# Interface mutations in a minibinder against a Bacillaceae carbonic anhydrase

The binder covers a largely helical surface of a Bacillaceae carbonic anhydrase, together with neighboring loops and the strand at the end of the chain. Aromatic and aliphatic side chains lie there among acidic and basic ones. The binder has 71 residues and faces this surface with its second and third helices.

Target sequence: MQDTELRNKNKDFIRKMKENDPTFFDELKKGQNPDYFILSCSDSRVSPSIITQMPLGRMFVHRNIANQVVNEDESFSASLYYAIKYLKVTKIIINGHTDCGGVKAASLMNDDNELQDWIIQVRTSLPHKNRLSEFSLDELTRYNIIKQIERIKEHRIYKLYGANIDVIGCLFHIESGELEIVNP

Starting design: HRRRREDLSAAEINAALDALAARRDGESPDEFFAQLQKIINAITSSSSLSSEERDELIVEALIAYRDFERQ

Folding the sequences together gives this model.
Amino acid sequence: MQDTELRNKNKDFIRKMKENDPTFFDELKKGQNPDYFILSCSDSRVSPSIITQMPLGRMFVHRNIANQVVNEDESFSASLYYAIKYLKVTKIIINGHTDCGGVKAASLMNDDNELQDWIIQVRTSLPHKNRLSEFSLDELTRYNIIKQIERIKEHRIYKLYGANIDVIGCLFHIESGELEIVNP
Amino acid sequence: HRRRREDLSAAEINAALDALAARRDGESPDEFFAQLQKIINAITSSSSLSSEERDELIVEALIAYRDFERQ
Repeated sequence: MQDTELRNKNKDFIRKMKENDPTFFDELKKGQNPDYFILSCSDSRVSPSIITQMPLGRMFVHRNIANQVVNEDESFSASLYYAIKYLKVTKIIINGHTDCGGVKAASLMNDDNELQDWIIQVRTSLPHKNRLSEFSLDELTRYNIIKQIERIKEHRIYKLYGANIDVIGCLFHIESGELEIVNP
Repeated sequence: HRRRREDLSAAEINAALDALAARRDGESPDEFFAQLQKIINAITSSSSLSSEERDELIVEALIAYRDFERQ
């Protein structure tokens, strides 16, 4: 059986973690107790635990293209409910990023290049089409993050179970690695 | 207690945005961003704003941010 790059990288990960803390996996198997629920873009450059250097177990993560809160998205709603009700997270983070392909696709209004229903959904998080040309991609991404904060606060699960939990928007700068707070 | 509520009117938020846009030389970026952040929280937390009012206020906040950066 041949080793793959994925398995070789995982072996290196295990070695490094055990060298740093021999009890790491013994503690990890006891369960999770995250402080954060993160909704992050699926973009390969913005993995939440990696860009914040948070240890495994500290973040409960949901990802989708352009970090969208969609009322009819049962997967997101289940993640939000579990994070609030069972994990008792103390902060909810909306994590967007510069150079967001989903925001760009939604802003172009090009039928030939539109992804199906999801890009249409992302478009509902942007300014009216008559105003799109007034804003850069990064400004549209900030608008999108603010809209997701609003949508979390209006989400049925949040209102019923998590109304006291802070909702924080973050913008990860691909060009520098900096994590900017949009609305502390 | 009255201003600890996050339910500002559109007129109150517009007044805050106008005050933010009128800032002059010598103001610290930290003070500007702290005020902008309070305004964004008021917009996203308000129960009295219509969806249309909210969208327009978010646009105005982005314009205020852009205008500050161009100074």

All structures and binding outcomes here are computed, not measured. Each variant is made from the running best, initially the starting design, and compared with it. Residues numbered below 100 in the text are the binder's, and the rest are the target's.

## R54→F and L62→A

In binder helix 3, R54 forms a salt bridge with target E150, and L62 rests against target F135 and Y143. With these mutations, predicted binding gets far worse.

The variant cannot be placed reliably on the target. Loss of the charge pair, loss of hydrophobic bulk, or both could be responsible.

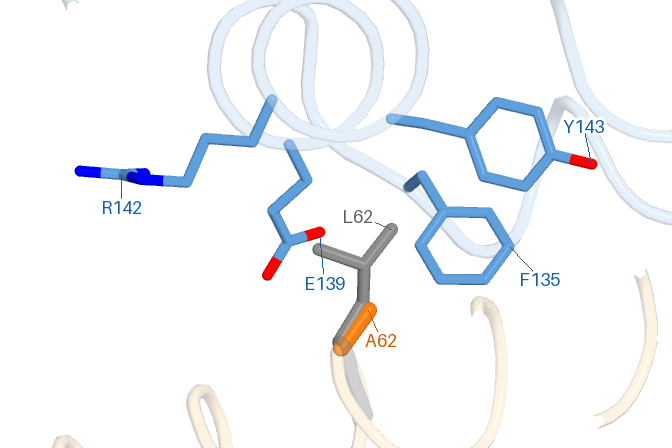
L62→A is overlaid on the earlier pose near target F135 and Y143, with the old side chain gray, the new one orange and target residues blue. Dashes in these pictures mark polar contacts in a single prediction; a bond that most other predictions lack is treated as absent in the text.

## Q37→H, L62→V and R66→G

Binder Q37 lies against target N183 and P184, and L62 against F135 and Y143. Binder R66 touches F135, pairs with E139 and hydrogen-bonds to the E134 backbone. The modeled interaction between the target and this variant suffers greatly.

No dependable binding geometry emerges. Glycine removes the arginine side chain and may loosen helix 3, although its effect cannot be separated from the others.

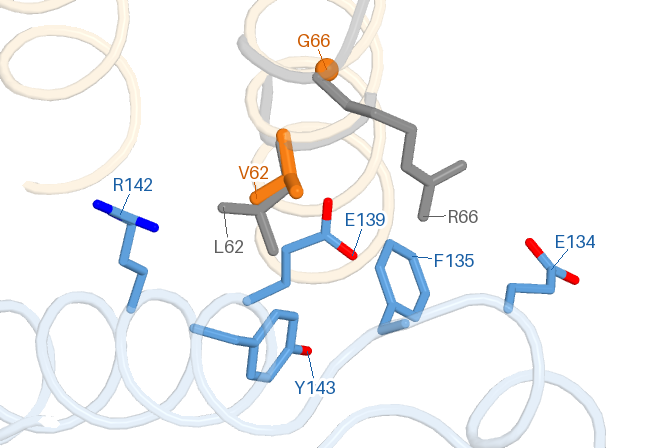
L62→V and R66→G are overlaid on the earlier pose beside target E134, F135, E139 and Y143.

## D18→S, N41→S and S50→T

Binder N41, in helix 2, hydrogen-bonds to target N183 and the P184 backbone. D18 in helix 1 and S50 in a loop have no lasting target contact. The predicted outcome is a much more stable complex, and this variant becomes the running best.

S41 only grazes N183 and P184. Nearby, binder T44 gains a hydrogen bond to N183 and now bonds to target K153 through its backbone instead of its side chain. Q37 loses contact with N183, and R66 with F135. The smaller serine may let helix 2 settle differently, but no mutation is tested alone.

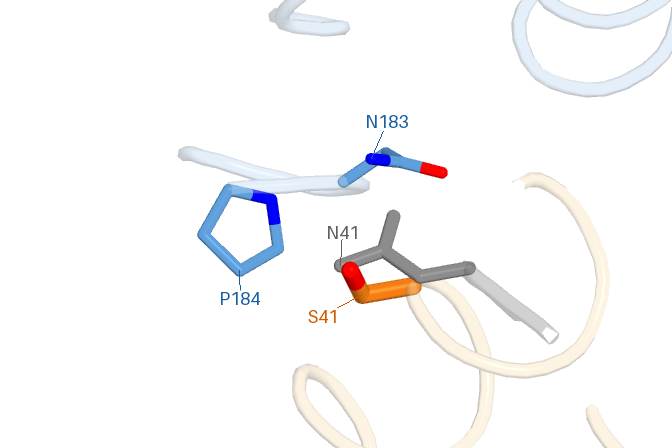
N41→S is shown beside target N183 and P184.

## S41→I, D55→S and R66→K

Binder S41 brushes the target's chain end, D55 pairs with target K147 while lying near the like-charged E150, and R66 engages E134 and E139. When modeled, these mutations appear to impair binding severely.

The variant's position on the target is uncertain. Serine gives up a salt bridge, lysine may not reproduce arginine's hydrogen bonding, and isoleucine may crowd the chain end.

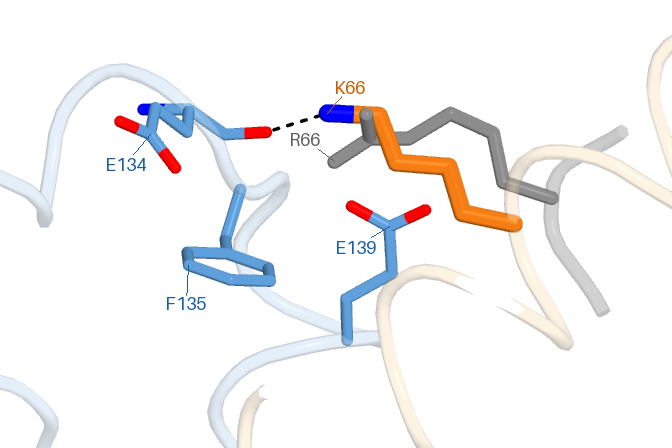
R66→K is shown with target E134, F135 and E139.

## I40→L and S41→R

Binder I40 sits against target I146 and N183, while S41 lightly meets N183 and P184. Where these mutations are made, predicted affinity drops sharply.

L40 retains only I146, and R41 hydrogen-bonds to the P184 backbone. Binder T44 reverts to its side-chain bond with K153. The new bond at position 41 apparently cannot offset a less favorable seating of helix 2.

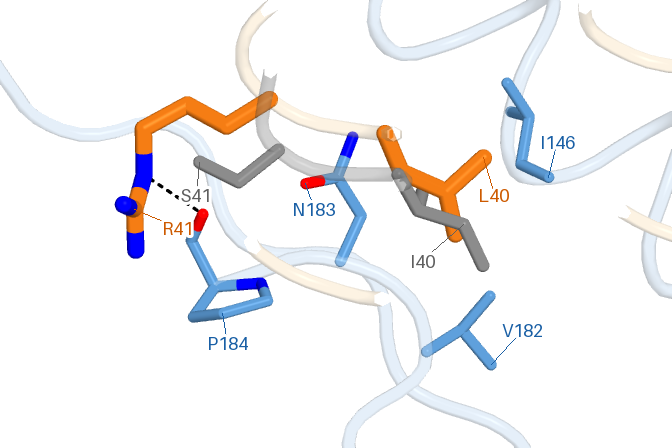
I40→L and S41→R are shown with target I146, N183 and P184.

## D30→E, S41→N and S48→K

Binder D30, in helix 2, and S48, in a loop, have no persistent target partner. S41, at the edge of target N183 and P184, returns to its starting identity. What these mutations produce is weaker predicted binding.

N41 only skims K153, N183 and P184. Binder Q37 regains N183, while T44 loses its bond to N183 and again uses its side chain for K153. This reversal supports the inference that serine drove the earlier gain, although other mutations accompany it both times.

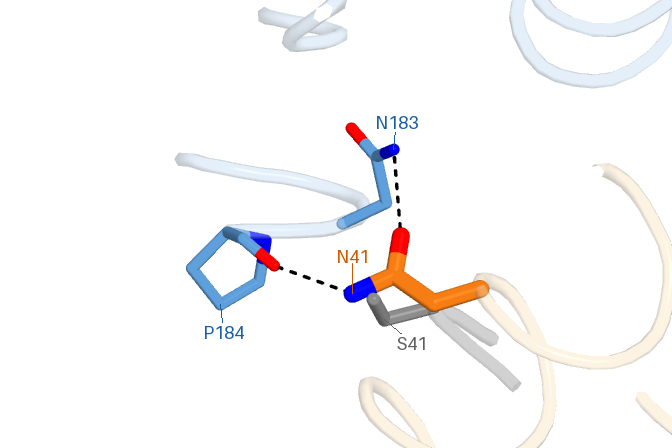
S41→N is shown next to target N183 and P184.

## R54→Y and Y65→Q

Binder R54 pairs with target E150. Farther along helix 3, Y65 leans on target R142 and hydrogen-bonds to it. For this pair of mutations, computed binding gets much worse.

No trustworthy pose is obtained. An aromatic residue again replaces a positive charge facing E150, which is a plausible cause, though Y65→Q could contribute.

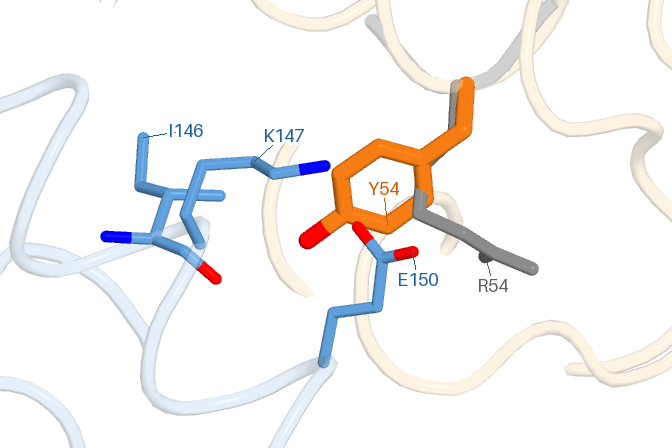
R54→Y is overlaid on the earlier pose near target I146, K147 and E150.

## S41→I and L62→M

Binder S41 lightly touches target N183 and P184, and in the running best L62 lies against R142 and Y143. The interaction with the target is predicted to suffer badly.

The variant lacks a well-defined placement. Isoleucine may be too bulky at position 41, as suspected before, or flexible methionine may fit the aromatic surface poorly.

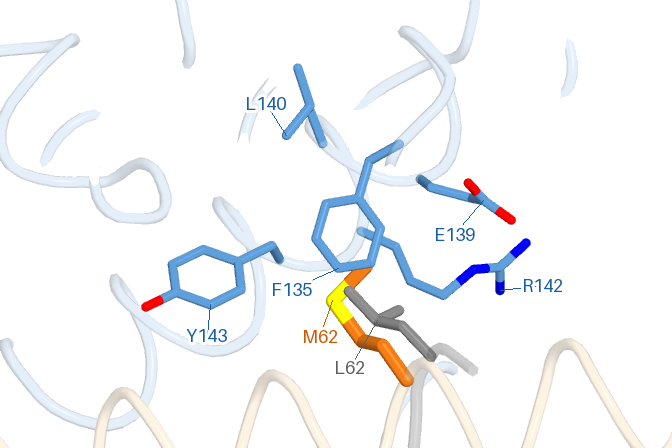
L62→M is shown among target F135, E139, R142 and Y143.

## V59→I and Y65→Q

Binder V59, in helix 3, contacts target F135 and Y143, and Y65 both touches and hydrogen-bonds to R142. The computed outcome is stabilization of the complex, and both mutations join the running best.

I59 keeps both aromatic partners and also reaches target R131, so its extra carbon probably fills the site better. Q65 stays against R142 without the hydrogen bond. Its acceptance here suggests that R54→Y was the main liability in their earlier pairing.

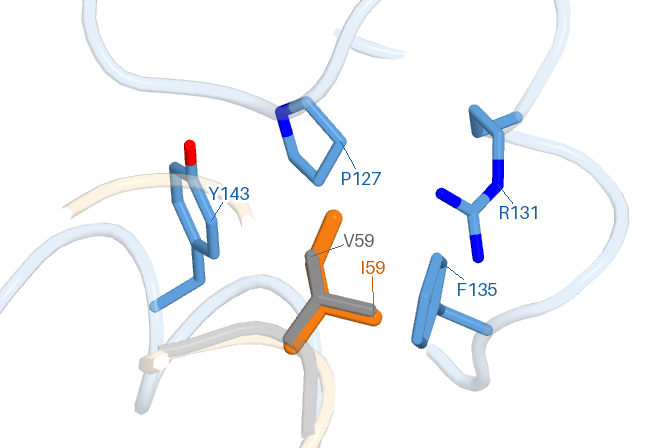
V59→I is shown with target R131, F135 and Y143.

## H1→S, S45→D and R54→M

Binder H1 has no regular target contact, S45 in helix 2 hydrogen-bonds to target K153, and R54 pairs with E150. Modeled together, the mutations appear to impair binding greatly.

S1 grazes target D166, and D45 forms a salt bridge with K153. M54 still touches E150 but cannot pair with its charge, and binder D55 is no longer close to E150. Since the other electrostatic changes look favorable, the lost arginine charge is the likeliest cause.

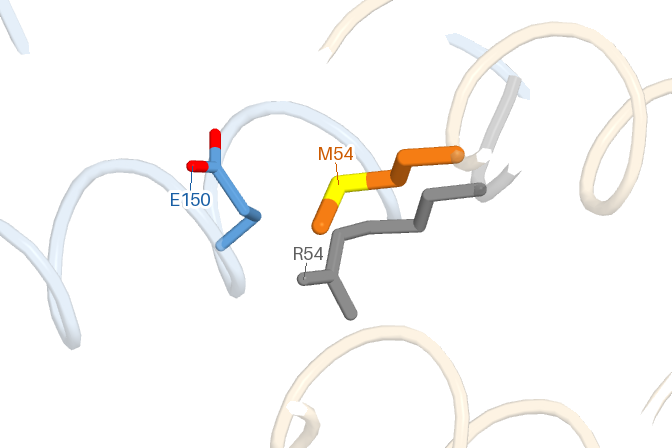
R54→M is shown facing target E150.

## S41→A, R54→A and D55→P

Binder S41 now rests on target P184, while R54 and D55 form salt bridges with E150 and K147, respectively. Where these mutations are made, expected affinity falls steeply.

No bound arrangement is predicted with confidence. Neither salt bridge can form, and proline, lacking a backbone amide hydrogen, may also distort helix 3.

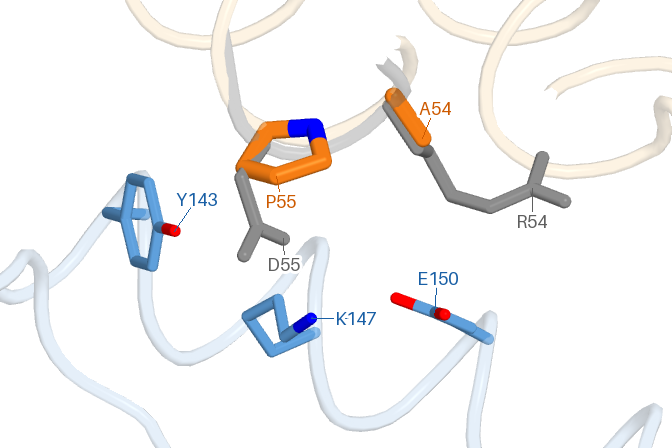
R54→A and D55→P are overlaid on the earlier pose beside target Y143, K147 and E150.

## I40→A and E56→D

Binder I40 contacts target I146 and N183, and E56 in helix 3 pairs with target R131. What shortening both side chains produces is far weaker predicted binding.

The pose is too uncertain for contacts to be assigned. Alanine probably leaves a gap over I146, and aspartate may reach R131 less easily.

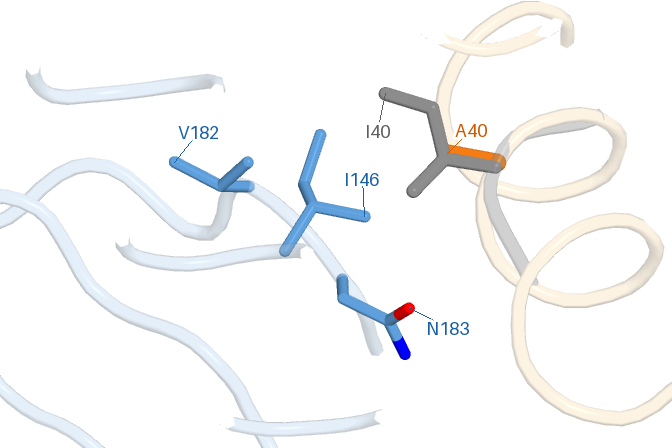
I40→A is overlaid on the earlier pose near target I146, V182 and N183.

## H1→G, S41→Q and R66→S

Binder H1 has no stable partner, S41 touches target P184, and R66 bonds to E139 and the E134 backbone. With this combination, modeled binding gets far worse.

The binder finds no reliable position. Serine lacks arginine's reach and charge, and glutamine adds bulk at position 41, so either could explain the decline.

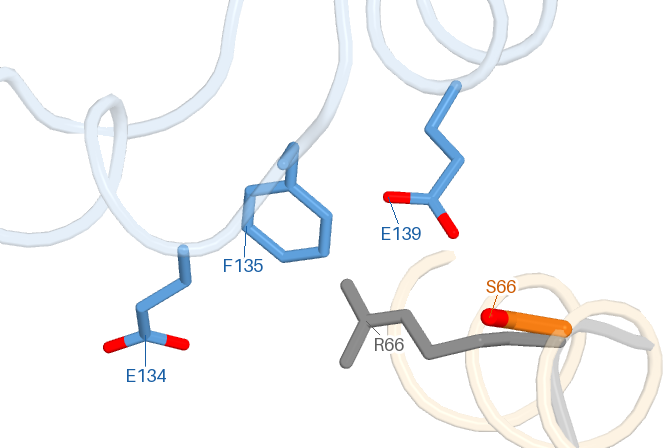
R66→S is overlaid on the earlier pose beside target E134, F135 and E139.

## L49→A and L62→I

Binder L49, in the loop between helices 2 and 3, makes no sustained target contact, while L62 lies against target R142 and Y143. The predicted interaction benefits, and this variant becomes the running best.

I62 keeps Y143 and exchanges R142 for F135 and E139. Binder Q65 also leaves R142. Isoleucine may suit the aromatic patch by presenting the same volume in a different shape, although a contribution from A49 cannot be excluded.

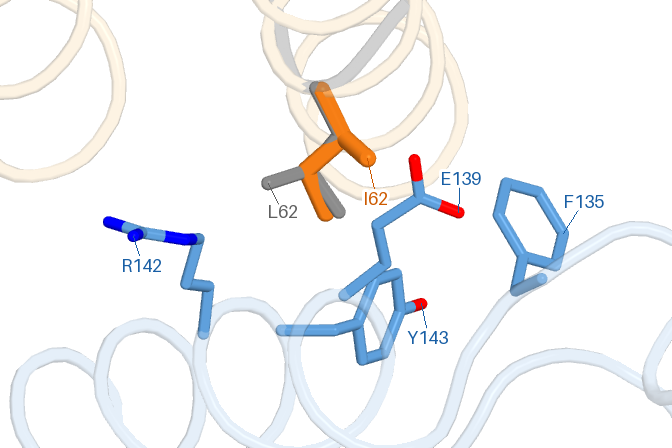
L62→I is shown with target F135, E139, R142 and Y143.

## R2→A and E56→S

Binder R2, in the N-terminal loop, touches target N164, and E56 forms a salt bridge with R131. In the model, these mutations appear to leave binding essentially unaffected, and they are not carried forward.

Neither new residue holds a target contact, so both interactions seem dispensable. This points to I40→A as the likelier cause of the decline seen alongside E56→D.

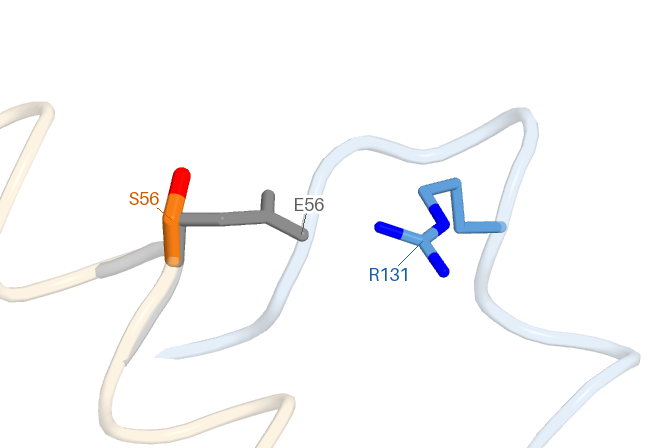
E56→S is shown near target R131.

## The final design and what the predictions favor

The overall best design carries D18→S, N41→S, L49→A, S50→T, V59→I, L62→I and Y65→Q. It is predicted to bind far better than the starting design, with a confidently modeled interface.

Final sequence: HRRRREDLSAAEINAALSALAARRDGESPDEFFAQLQKIISAITSSSSATSEERDELIIEAIIAQRDFERQ

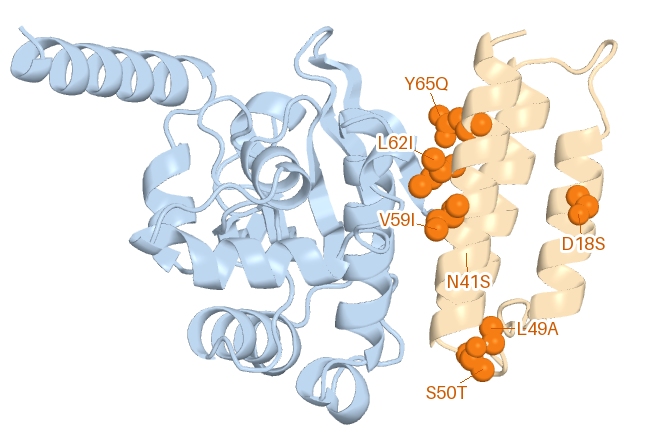
The final complex is shown with the target pale blue, the binder pale orange and side chains that differ from the start as orange spheres.

The predictions favor a core of branched aliphatic side chains. Binder I40 and I58 cover target I146, while I58, I59 and I62 share Y143, and the latter two also meet F135. Beside the target's chain end, serine is favored at position 41, possibly because it lets T44 bond to N183 and K153. Binder S45 also hydrogen-bonds to K153.

Around this core, the predictions favor complementary charges: binder R54 against target E150 and E154, D55 against K147, and R66 against E139. Binder R5 pairs with D166 but is never varied. R2, E56 and the tyrosine at position 65 appear replaceable.

Predicted binding is poorer in variants that replace R54, D55 or R66, alter I40, shrink position 62 or enlarge position 41. Avoiding those changes is a reasonable guide, though every variant combines mutations and each positional preference remains an inference.